Q: The target is a gamma-glutamylcyclotransferase AIG2-like domain-containing protein.

Target sequence: MSSSGARHELLFSYGTLQLERVQLESFGRLLEGEEDAMPGFRRTMVEITDPEVLRKSGERFHPIVAPSGDPADEVAGKVFQVTAAELAAADLYEVADYKRVAVRLKSGKQAWVYIRA

Starting nanobody, numbered sequentially: QVQLQESGGGSVQAGGSLKLSCAASGRGFSLYTVGWFRQAPGQDREFVATIAANGYIRYADSVKGRFTISRDNAKNTGYLQMNSLKPEDTAVYYCAAERLHFERSYLDLYYWGQGTQVTVSS

In silico complex, binder last:
Amino acid sequence: MSSSGARHELLFSYGTLQLERVQLESFGRLLEGEEDAMPGFRRTMVEITDPEVLRKSGERFHPIVAPSGDPADEVAGKVFQVTAAELAAADLYEVADYKRVAVRLKSGKQAWVYIRA
Amino acid sequence: QVQLQESGGGSVQAGGSLKLSCAASGRGFSLYTVGWFRQAPGQDREFVATIAANGYIRYADSVKGRFTISRDNAKNTGYLQMNSLKPEDTAVYYCAAERLHFERSYLDLYYWGQGTQVTVSS
């Protein structure tokens, strides 16, 4: 198969990055991904208080992903191969709402993930 | 937050052209996907085109080849060039903007402009 001249980083996503449209709009390409899970995190429902979000989504609650304190909990998602340059660009976009942290996935892989700041 | 104001609408004969502008105010316009949607009387709002921050463009099949979306980040402005207009293009056209996101549960949480009327006569 083709040889890559760039080092790859692993980026885990539990949300919209799993959608091809978001990958194209964010990275300019489809990403290669595998199913995986992030232990010690849980999806919880948080009340939407912003009136504009309520009007547009039609939902009073939305899921967020946060540490649970219970290693038996997990959040399913996909792990993607990206380049270090791509990850640095993604950081510029996410800084206001999310922070990037390292995680050990259920598969044993070490990956990055964006968690609500 | 971004606020959007459309301009450039009007009346034109079939086969004519119009160029719509979407002036944005607020922070971070360059990080938003900018788009155009339209709504004819009695119909749902219909996707027309989007241009992402990285330049990735999408068009509805009904306008492909006739409409061109573009943006000028230095001017905080999006554009829709509409050529070969047809009576069925008659609608209120809305500018829309959505911030890039990776970890939401849903897409298409747009900020919207107030709309500009486009009328195409046969």

A: Every structure and binding outcome here is computed from a model, not measured.

Q: Suppose the binder gets A52E and D108Y. What happens to binding?

A: Predicted binding drops sharply. Binder A52, in CDR2, lies against target E25, while D108, in CDR3, forms a salt bridge with target R21. The mutant has no reliable pose. Placing an acid beside E25 and removing the bridge are both plausible causes.

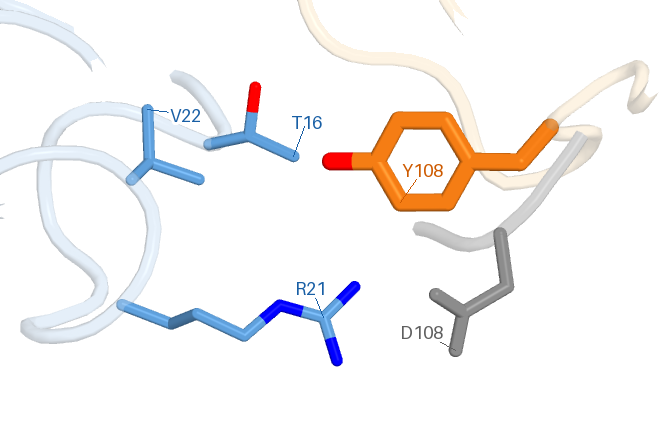
D108Y overlaid on the earlier pose near target R21 and V22, with the old side chain gray, the new orange and target residues blue. Only one of the repeated predictions is pictured each time, with dashes for its possible hydrogen bonds; the text follows the consensus of the predictions, so the two can differ.

Q: Does Y110L bind better or worse than the best design so far?

A: Worse, by prediction. The backbone of binder Y110, in CDR3, hydrogen-bonds to target K56, which leucine only grazes. Binder H101 also loses contacts with target T16, so the ring may help position the loop.

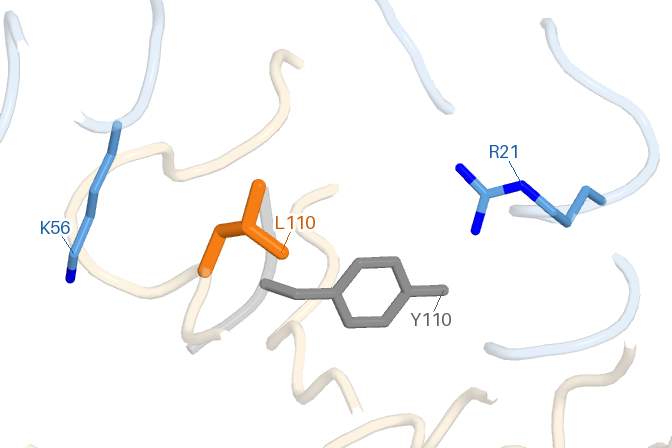
Y110L near target R21 and K56.

Q: Does R104Y with Y111L leave binding intact?

A: Yes, and it is predicted to improve it, so both substitutions carry forward. In CDR3, Y104 keeps arginine's backbone pairing with target T16 and adds packing against target Y98. Binder L111 rests on target K56, which tyrosine hardly reached. Either substitution could be responsible.

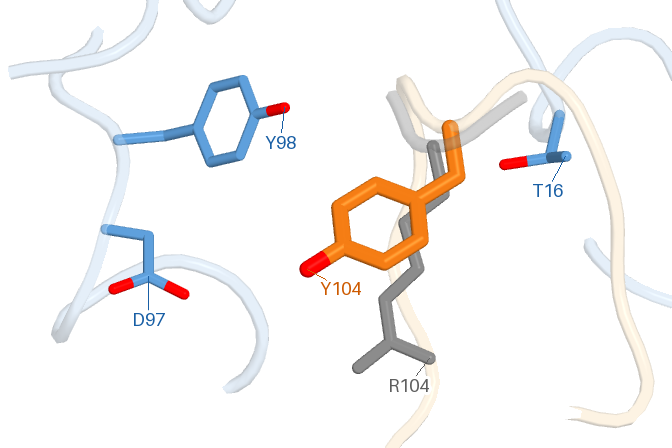
R104Y near target T16, D97 and Y98.

Q: Can E103Q out-bind the best design so far?

A: No, it is predicted to fall far short. Binder E103, in CDR3, hydrogen-bonds to target S13 and the backbone of Y14 and G15. Glutamine keeps these bonds, but binder Y104 loses its pairing with target T16. The charge may matter, since a carboxylate suits a cluster of hydrogen-bond donors better than a neutral amide does.

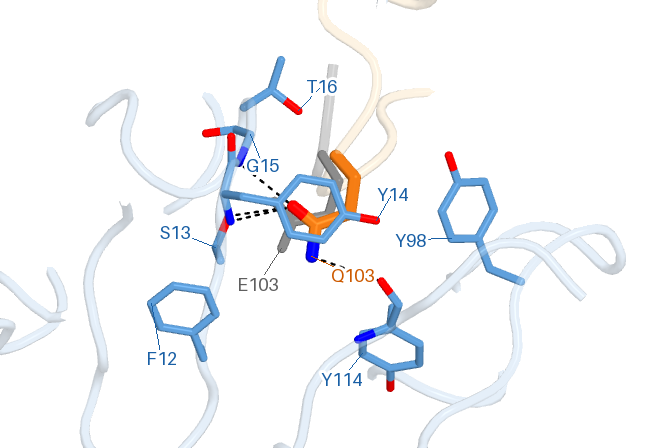
E103Q near target S13, Y14, G15 and T16.

Q: Rate N54T with S105L as positive, negative or null for affinity.

A: Strongly negative, the model suggests. Binder N54, in CDR2, hydrogen-bonds to the backbone of target L24 and E25, and threonine keeps only the E25 bond. In CDR3, leucine touches target P63 just as serine did. This mutant alone cannot apportion the loss.

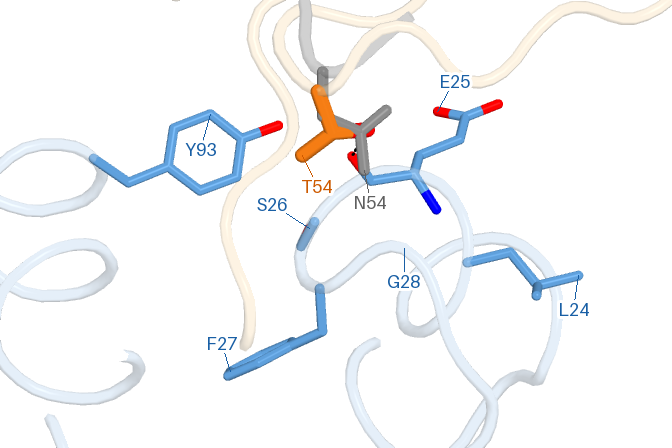
N54T near target L24, E25 and S26.

Q: What does L100P do to binding?

A: Negative, with a large predicted loss. Binder L100, in CDR3, lies against target V22, E25, S26 and Y93, whereas proline reaches only Y93. Proline also restricts the backbone, which may explain why binder Y104 loses its pairing with target T16.

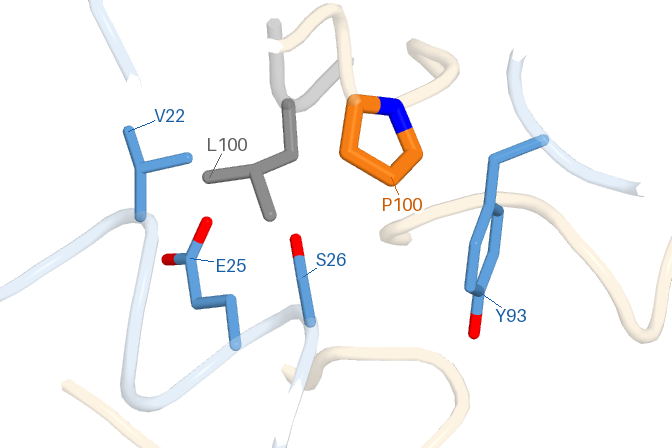
L100P near target V22, E25, S26 and Y93.

Q: What happens to binding with A53V and Y56T?

A: It is predicted to decrease. In CDR2, V53 gains packing against target Y93, but the smaller T56 keeps only target E25, giving up tyrosine's contact with L24. Binder R58 also leaves target R21. The lost coverage may outweigh the gain, though the substitutions are not separated.

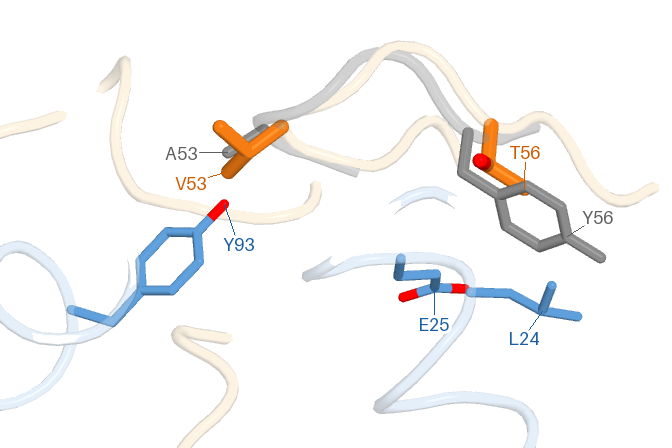
A53V and Y56T near target L24, E25 and Y93.

Q: Is E103L better or worse than the best design so far?

A: Far worse in the model. Leucine cannot make glutamate's side-chain hydrogen bonds around target S13, Y14 and G15, and settles instead among L11, L17, F27, A90 and Y114. Hydrophobic contact apparently cannot replace that polar anchor.

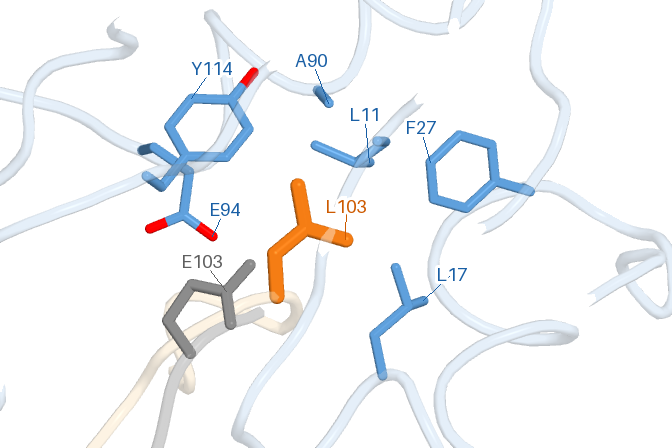
E103L near target L17, F27 and Y114, with the old binder overlaid on the new pose.

Q: Does binding survive Y104Q with Y110A?

A: No, predicted binding is badly impaired. Binder Q104 still touches target Y98 but loses the backbone-to-backbone pairing with T16. Binder Y110 only brushes target R21, and alanine makes no lasting contact. Binder L107 also leaves target T16 and L19, so removing either ring may loosen CDR3.

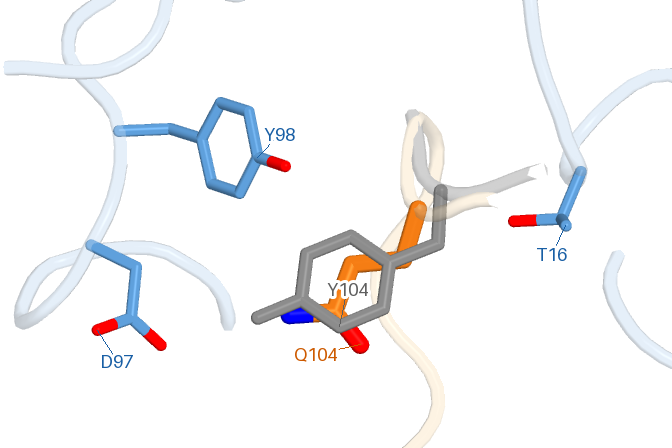
Y104Q near target T16, D97 and Y98.

Q: Can Y104F beat the best design so far?

A: No, its predicted binding is weaker. Phenylalanine keeps the backbone bonds to target T16 but no longer rests on target Y98. Only the hydroxyl is missing, so that group may help seat the ring.

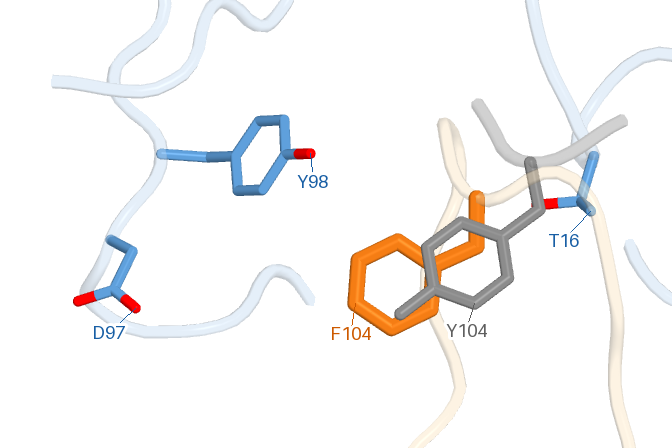
Y104F near target T16, D97 and Y98.

Q: Is N54T alone positive, negative or null for affinity?

A: Predicted to be strongly negative, even without S105L. Threonine here keeps the bonds to the backbone of target L24 and E25, but its packing shifts from E25 to S26. In both N54T mutants, binder L100 loses target S26 and binder F102 loses target V22, suggesting that the branched side chain disturbs the wider fit.

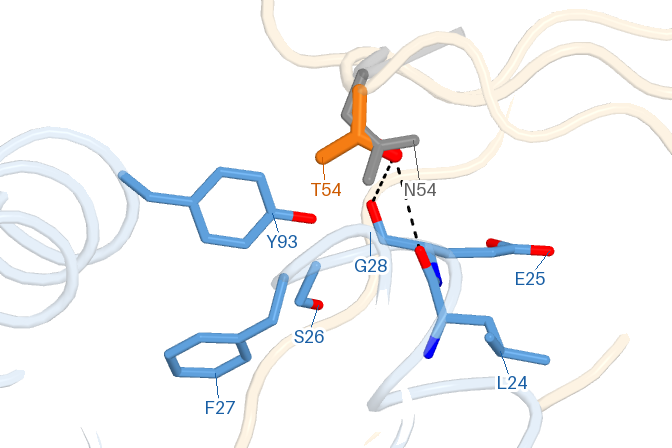
N54T near target L24, E25 and S26.

Q: What is the effect of L100I?

A: Positive, by prediction, and it carries forward. Isoleucine keeps leucine's contacts with target E25, S26 and Y93 and gives up V22. The contacts do not explain the gain, though branching nearer the backbone might steady the loop.

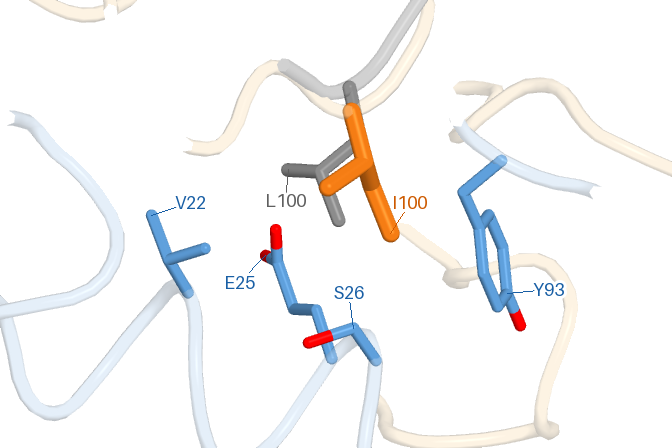
L100I near target V22, E25, S26 and Y93.

Q: If I introduce L107G, what happens to binding?

A: Predicted binding falls steeply. Binder L107, in CDR3, covers target T16, L19, R21 and V22, while glycine holds none of them. That probably exposes a largely nonpolar patch and makes the loop more flexible.

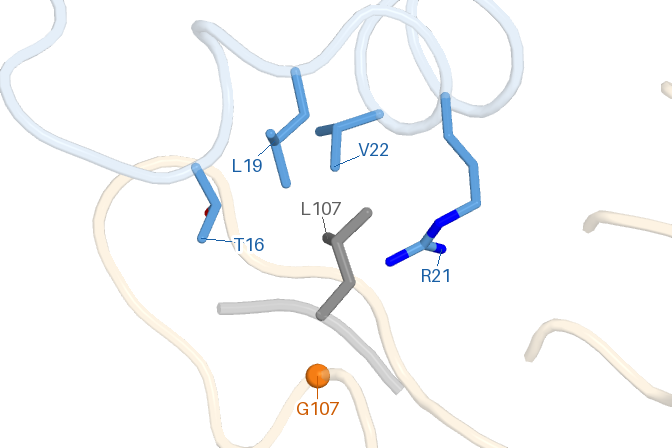
L107G near target T16, L19, R21 and V22.

Q: Does T33P leave binding better or worse?

A: Much worse, as computed. Binder T33, in CDR1, scarcely contacts target E25, yet the mutant has no dependable pose. So small a contact cannot explain this; proline may distort the binder's own backbone.

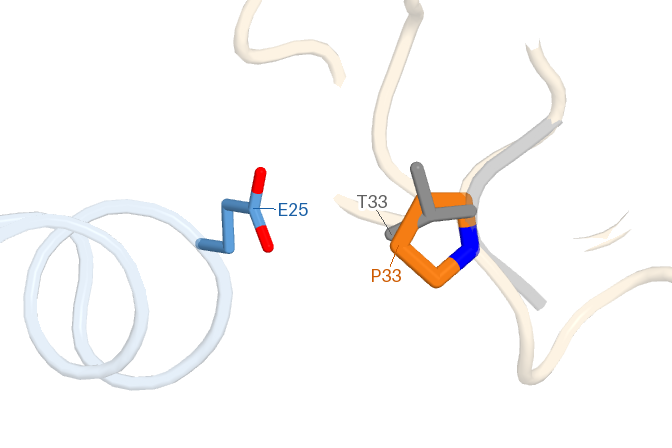
T33P overlaid on the earlier pose near target E25.

Q: Does E103W leave binding intact?

A: No, the predicted damage is large. Tryptophan lies against target Y14, E94, Y98 and Y114 and makes backbone bonds with G15 and T16, but loses glutamate's bond to S13. Binder I100 also loses its packing. As with glutamine and leucine, other contacts seem unable to replace the carboxylate.

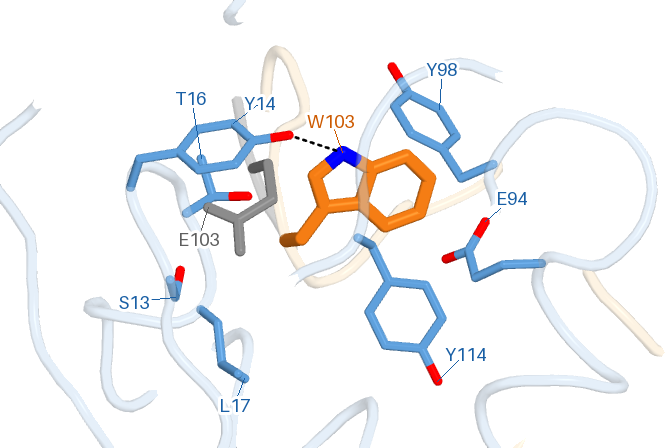
E103W near target S13, Y14, Y98 and Y114.

Q: Can R58W out-bind the best design so far?

A: No, it is predicted to trail far behind. Binder R58, just past CDR2, touches target R21 despite their like charges. Tryptophan removes that repulsion, adds contact with target L24 and hydrogen-bonds to E25. However, binder I100 loses target S26, and binder F102 loses target V22 and Y93, so the bulk may unseat CDR3.

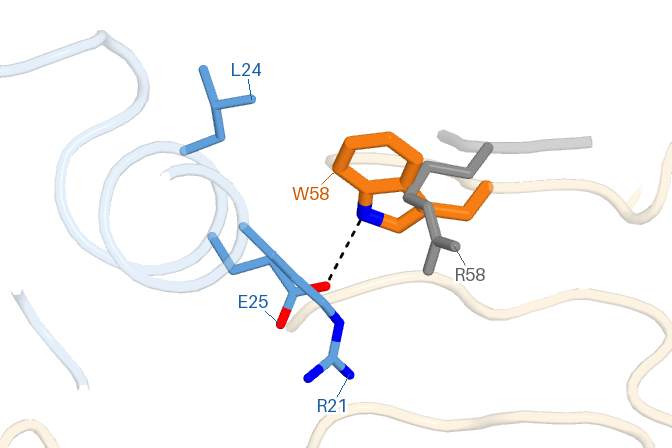
R58W near target R21, L24 and E25.

Q: Which design is best overall?

A: The one carrying L100I, R104Y and Y111L, which has a confidently modelled interface and far better predicted binding than the start.

Final sequence: QVQLQESGGGSVQAGGSLKLSCAASGRGFSLYTVGWFRQAPGQDREFVATIAANGYIRYADSVKGRFTISRDNAKNTGYLQMNSLKPEDTAVYYCAAERIHFEYSYLDLYLWGQGTQVTVSS

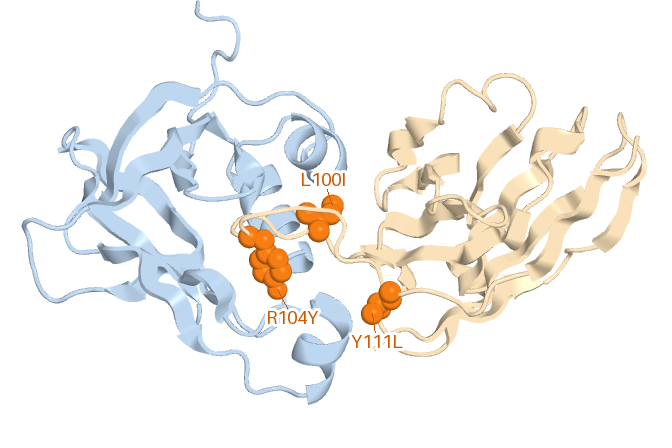
The final complex, with the target pale blue, the binder pale orange and changed side chains as orange spheres.

Q: What does this target want from a binder?

A: The predictions favor a CDR3 whose backbone pairs with target T16 and L17, with binder E103 anchoring a carboxylate at target S13, Y14 and G15. Around it, they favor isoleucine at binder position 100 against target E25, S26 and Y93, tyrosine at 104 against target Y98, and leucine at 107 over target L19 and V22. Binder F102 fills a largely hydrophobic pocket and D108 pairs with target R21, though neither is varied alone.

Along target L24 and E25, the models favor binder N54 and probably Y56. They disfavor proline at binder positions 33 and 100, glycine at 107, threonine at 54, tryptophan at 58, leucine at 110, removing the hydroxyl at 104, and every tested replacement of E103.